Student: The target is a DUF3168 domain-containing protein, or possibly one domain of it: MIELALKAALERLTGLDVYPLLLPDELQEGITYQCISDPELYAGLLRTGLIAGRFQIAIYLLNDYTRLLQLDKKISAEWTAIVHGQLEGFPVQNVVRGGIQQSKSVLTSGNIQYRLVRDFTFHYRDASP

The starting design is a 63-residue minibinder: SKRKRLVKTIKVYLDPEDEREIRERIKKVNATGKAEVTMVKRKDAKGREVYVITSRELIDDDN

Structure prediction before any mutation:
């Protein structure tokens, strides 16, 4: 599944722990991923057999906005370079970088939690016959 | 009366196996006579090969 490859890639690229959907309540740093759309690509009546999987990647860091931006650039650079390649062994035709959303929260500790969400669309072959 | 057409265009990056499979599907769709599908190889802004697939369907407005 592409989700397992996403998790492994993010862990390798960032050194942060990666979770589906939501960051566990006890954690203040880490990465989440979520599939928000995965239609099959058609050109009119032509079925291509390719999936356009849109994923939101959220990065949470304390007190270090510069590192947050650097991680986004690192992930973006590696992933948008994929053409006829692999994401941790999962075949990917290409990756398109999408929109960005950013926010911060002041935690009870007084730390500032920065959050950056980046969308990526992965084009990959539907594995089902 | 004039016929209207639906035109859809997509760009995809294909390996040789995907290219062969999609060309077979294009052949089958074209054989139905319901659409005219073409696939042409182009280069993107970074010089990488990309396939531009265009499907043209002819439909009558009074159907």
């Amino acid at each position: 599944m592409i989700e397992l490859a996403l998790k492994a890639a993010l862990e390798r690229l960032t050194g942060l722990d990666v979770y589906p959907l939501l960051l566990p309540d006890e954690l203040q740093e880490g990465i989440t991923y979520q599939c928000i759309s995965d239609p099959e690509l058609y050109a009119g009546l032509l079925r291509t057999g390719l999936i356009a999987g849109r994923f939101q990647i959220a990065i949470y860091l304390l007190n270090d906005y510069t590192r947050l931006l650097q991680l986004d650039k690192k992930i973006s650079a590696e992933w948008t370079a994929i053409v006829h390649g692999q994401l941790e062994g999962f075949p990917v035709q290409n990756v398109v970088r999408g929109g960005i959303q950013q926010s911060k929260s002041v935690l009870t500790s007084g730390n500032i939690q920065y959050r950056l969400v980046r969308d990526f669309t992965f084009h990959y072959r539907d594995a089902s016959p | 009366s004039k016929r209207k057409r639906l035109v859809k265009t997509i760009k995809v990056y294909l390996d040789p196996e995907d290219e062969r499979e999609i060309r077979e599907r294009i052949k089958k769709v074209n054989a139905t006579g319901k659409a005219e599908v073409t696939m042409v190889k182009r280069k993107d802004a970074k010089g990488r090969e990309v396939y531009v697939i265009t499907s043209r369907e002819l439909i009558d407005d009074d159907n």

How does it sit on the target?

Tutor: Every structure and outcome here is a computer prediction, not a measurement. The binder's first and third strands and its helix gather around a target loop that includes Ala43, Leu45, Leu46 and Thr48. Binder Val12 rests on target Leu50, and the loop after it meets target Val83, His84 and Asn94. Binder Glu17, Asp18 and Glu21 form salt bridges with target Arg125. This design is the first template, meaning the best so far, on which each variant is built.

Student: What does Arg25Gln do in the binder's helix?

Tutor: It is predicted to be harmful. Arg25 hydrogen-bonds to the backbone of target Arg47, despite their like charges. The shorter glutamine may not reach, but the variant has no reliable pose to confirm that.

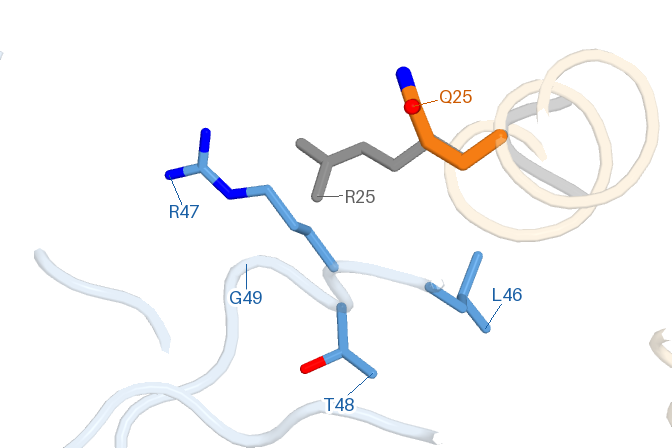
Arg25Gln, with the old side chain gray, the new one orange, and target Leu46, Arg47, Thr48 and Gly49 blue. Each close-up shows one of several predicted models, with close polar atoms joined by dashes; the text goes by what most predictions agree on, which may be fewer bonds.

Student: And Asp18Ala, in the same helix?

Tutor: That change is predicted to be helpful and enters the template. Aspartate's hydrogen bond to target Gln93 and salt bridge to target Arg125 give way to alanine resting against that arginine. Alanine suits helices and may relieve crowding among the binder's acidic residues.

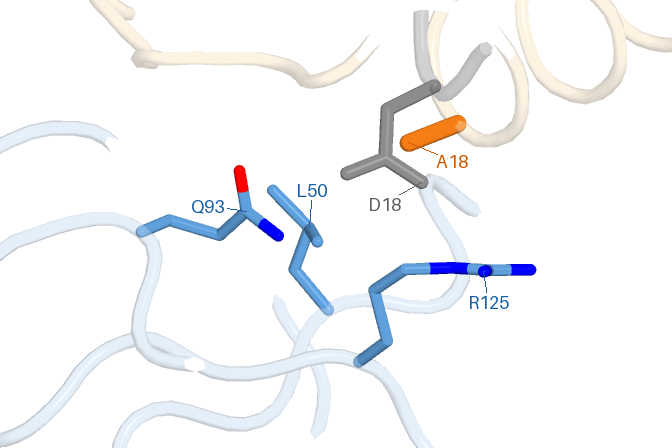
Asp18Ala beside target Leu50, Gln93 and Arg125.

Student: What about Ile10Asn, Asp15Pro, Glu21Gln and Ala35Asn together?

Tutor: The combination is predicted to be very harmful, leaving no dependable pose. It puts polar groups beside target Ala43 and Leu45, removes a charge paired with target Arg125, and introduces proline where the backbone bonds to target Gln93. No single change can be blamed.

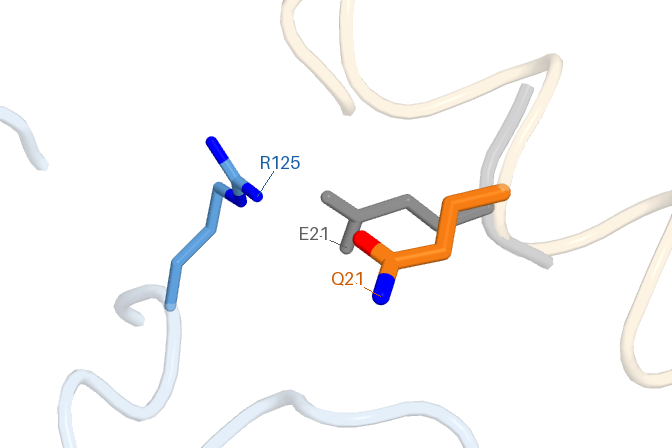
Glu21Gln near target Arg125, with the variant overlaid on the earlier pose.

Student: How does Ser55Arg fare, in the third strand?

Tutor: It is predicted to be severely harmful. Serine nestles against target Ala43 and hydrogen-bonds to its backbone. Arginine probably cannot fit there, though its placement is uncertain.

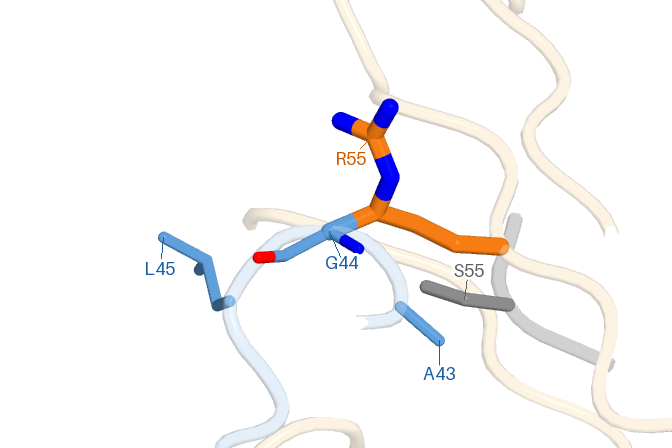
Ser55Arg with target Ala43, Gly44 and Leu45.

Student: And Ser55Leu?

Tutor: This too is predicted to be very harmful, again without a trustworthy pose. Leucine is uncharged, so bulk beside target Ala43 is a plausible shared cause, although both changes also remove serine's hydroxyl.

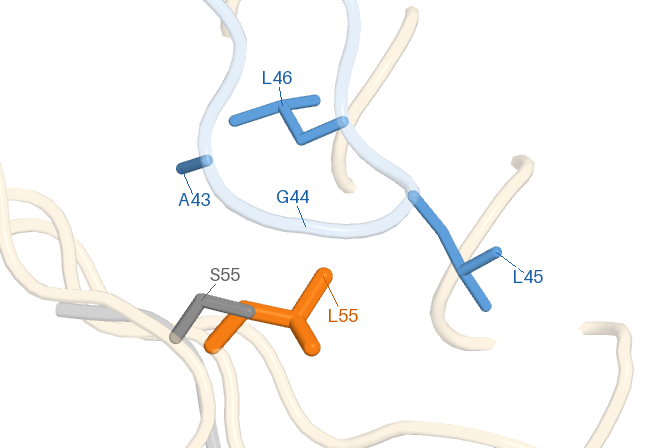
Ser55Leu with target Ala43, Gly44, Leu45 and Leu46.

Student: What follows from Lys8Asp, in the first strand?

Tutor: The charge reversal is predicted to be helpful, and it is kept. Both side chains lie against target Ala43, while binder Arg25 stops packing against target Arg47. These contacts do not explain the gain.

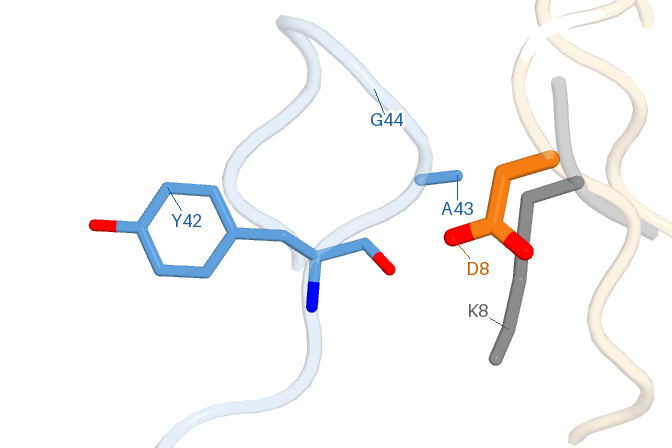
Lys8Asp beside target Tyr42, Ala43 and Gly44.

Student: What about Ala45Lys, in a binder loop?

Tutor: It is predicted to be harmless but no improvement, so the template stays. Neither residue has a lasting contact with the target.

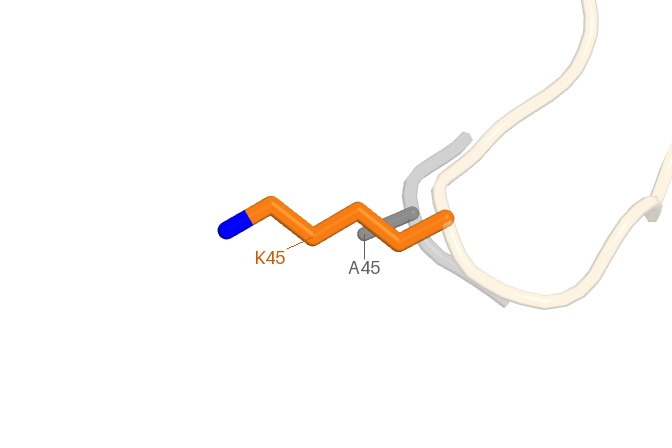
Ala45Lys, with no target residue close enough to draw.

Student: And Ile10Val, in the first strand?

Tutor: That trim is predicted to be harmful. Valine still meets target Ala43, but binder Ala18 loses its contact with target Arg125, even as binder Arg25 and Ile53 gain contacts. The smaller side chain may let the binder settle differently.

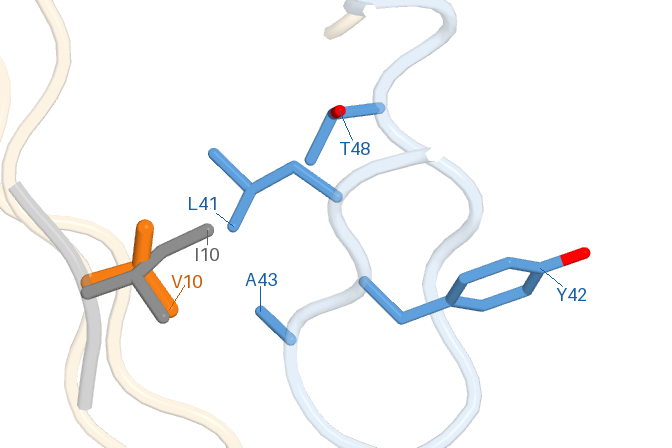
Ile10Val among target Leu41, Tyr42, Ala43 and Thr48.

Student: What does the loop change Lys34Arg do?

Tutor: The prediction is neutral, and lysine stays. Arginine leans on target Leu45, which lysine only grazes, but the closer contact brings no evident benefit.

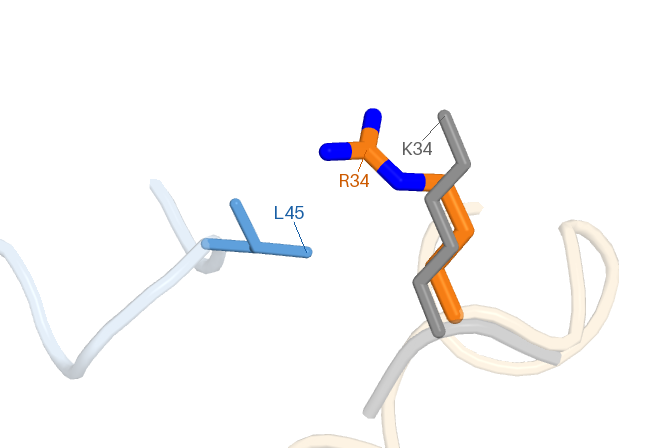
Lys34Arg next to target Leu45.

Student: And Leu14Arg, in the loop after the first strand?

Tutor: It is predicted to be strongly harmful. Leucine's backbone hydrogen bond to target His84 dwindles to a glancing contact. Binder Asp15 also loses its hydrogen bonds to target Gln93, while binder Tyr13 leaves target Asn94 and bonds to that glutamine. Arginine seems to rearrange the whole loop.

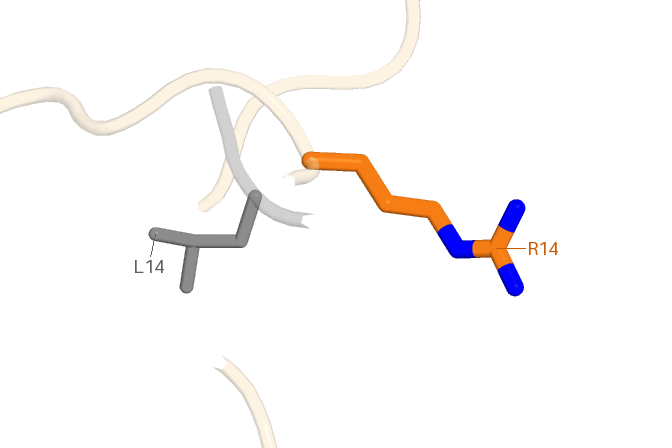
Leu14Arg, with the old binder overlaid on the new pose and no target residue near enough to draw.

Student: What about Val12Ile, in the first strand?

Tutor: This variant is predicted to be helpful and becomes the template. Both residues press against target Leu50, and the extra carbon may fill that hydrophobic spot better. The backbone hydrogen bond to target His84 now comes from binder Glu49 instead of Leu14.

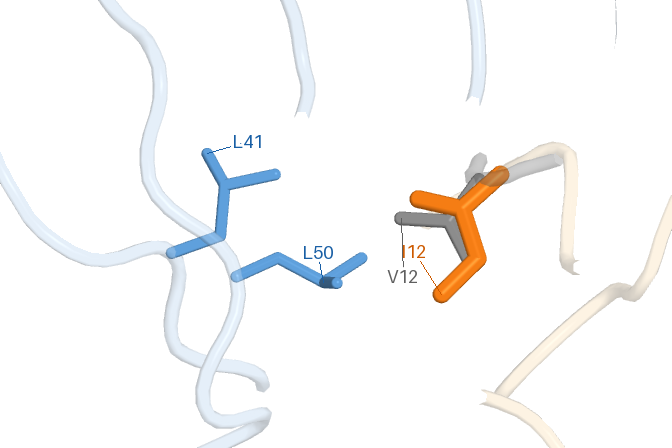
Val12Ile beside target Leu41 and Leu50.

Student: How does Ser55Ala compare?

Tutor: It is predicted to be harmless, leaving the template as it is. Alanine keeps the packing against target Ala43 without the hydrogen bond. That suggests the trouble with arginine and leucine here is their size.

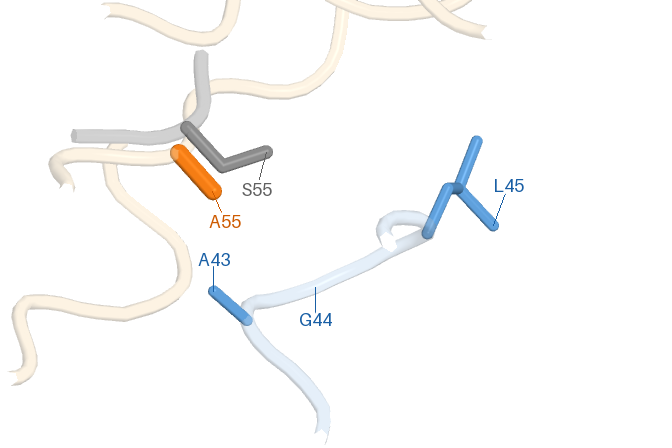
Ser55Ala with target Ala43, Gly44 and Leu45.

Student: And Ile22Val, in the helix?

Tutor: The change is predicted to be harmful. Isoleucine spans target Thr48 and Leu50, whereas valine reaches only the threonine. That lost packing may matter in this template, although binder Leu14 picks up a contact with target Leu50.

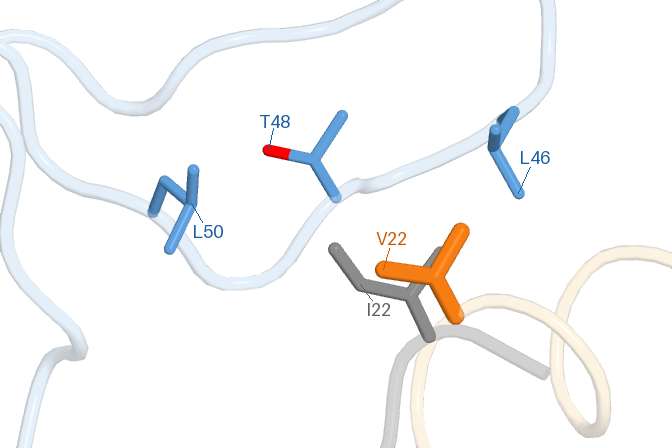
Ile22Val near target Leu46, Thr48 and Leu50.

Student: What of Arg48Lys, in the third strand?

Tutor: It is predicted to be harmless, with no gain to carry forward. Either long side chain can lie against target Val83. Binder Glu57 lets go of target Leu45 at no apparent cost.

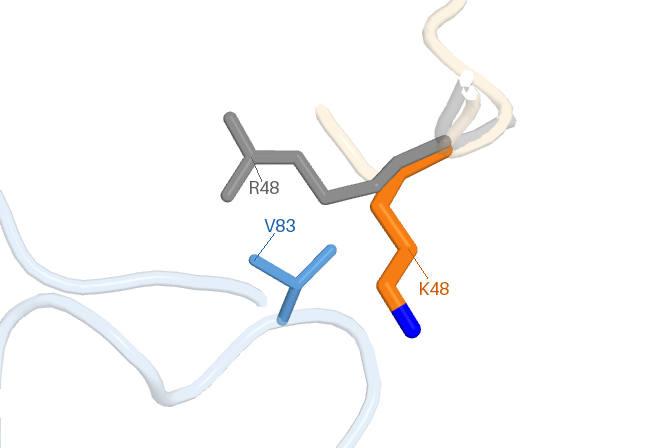
Arg48Lys next to target Val83.

Student: And Ser1Gly, at the binder's amino terminus?

Tutor: Essentially no effect is predicted, so serine remains. Neither residue steadily engages the target.

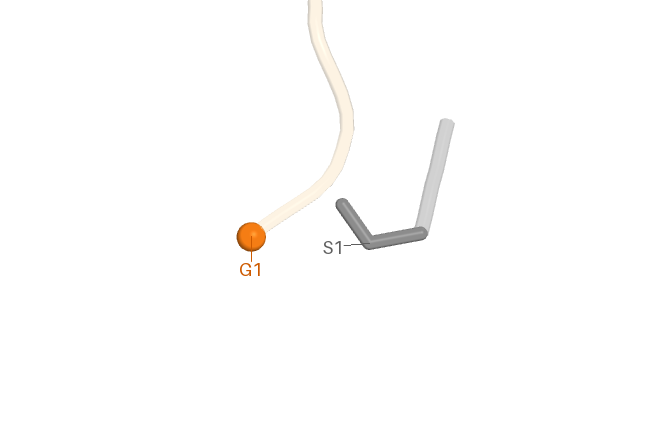
Ser1Gly, with the old binder overlaid on the new pose and no target residue within drawing range.

Student: What about Val40Lys, in the second strand?

Tutor: This is also predicted to be neutral and is not kept. The position has no persistent target contact before or after.

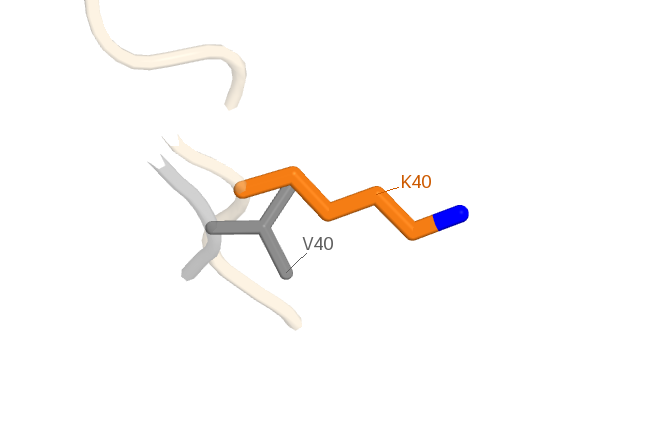
Val40Lys, with no target residue near enough to show.

Student: What happens with Ile22Val, Glu24Lys, Arg48Lys and Ser55Ala combined?

Tutor: Together they are predicted to be helpful, and all four enter the template. Binder Val22 only brushes target Thr48, binder Lys48 stays on target Val83, and binder Ala55 stays on target Ala43. Helix position 24 has no stable target contact either way, and binder Glu21 loses its salt bridge to target Arg125. The contacts leave the gain unexplained. Only Glu24Lys is new, but without a variant of its own, its effect cannot be separated from interplay among the changes.

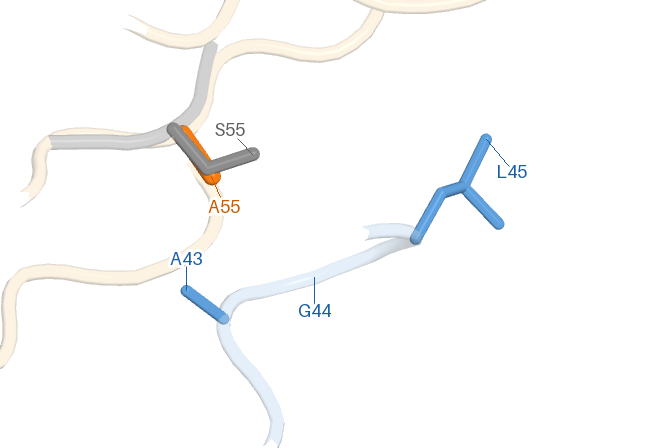
Ser55Ala in the combined variant, with target Ala43, Gly44 and Leu45.

Student: And Glu49Gln, in the third strand?

Tutor: It is predicted to be harmless but no better, so glutamate stays. The hydrogen bond to target His84 persists, presumably because it uses the binder's backbone.

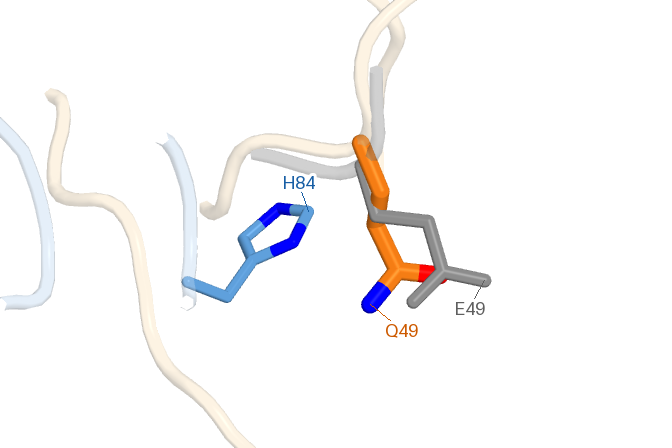
Glu49Gln beside target His84.

Student: Which design comes out best overall?

Tutor: The one carrying Lys8Asp, Val12Ile, Asp18Ala, Ile22Val, Glu24Lys, Arg48Lys and Ser55Ala, which is predicted to bind far better than the start, with a confidently modelled interface: SKRKRLVDTIKIYLDPEAEREVRKRIKKVNATGKAEVTMVKRKDAKGKEVYVITARELIDDDN

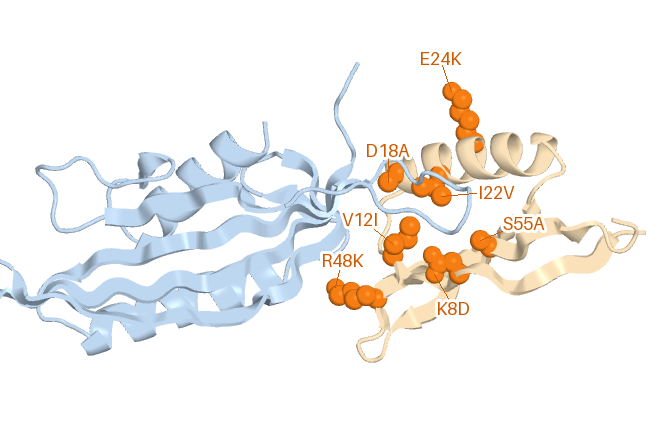
The final complex, with the target pale blue, the binder pale orange, and side chains that differ from the start as orange spheres.

Student: So what does this target want from a binder?

Tutor: The predictions favor close, mostly hydrophobic packing around the target's Ala43 loop. Binder Asp8, Ile10 and Ala55 meet target Ala43, binder Val29 and Ala35 cover target Leu45, and binder Ile26, Val37 and Ile53 cover target Leu46. Binder Ile12 and Leu14 extend the patch to target Leu50. Isoleucine is preferred to valine at binder positions 10 and 12, while the choice at 22 depends on the accompanying changes.

Around that patch, they favor binder Arg25 bonding to target Glu40 and the Arg47 backbone, and binder Glu17 pairing with target Arg125 beside a small, uncharged residue at binder position 18. Binder Tyr13 and Lys48 rest on target Val83, binder Asp15 bonds to target Gln93, and the backbone of binder Glu49 holds target His84.

On the binder, they argue against bulk at position 55, where serine or alanine fits, against arginine at 14, and against glutamine at 25. The single changes at positions without steady target contact offer no predicted gain.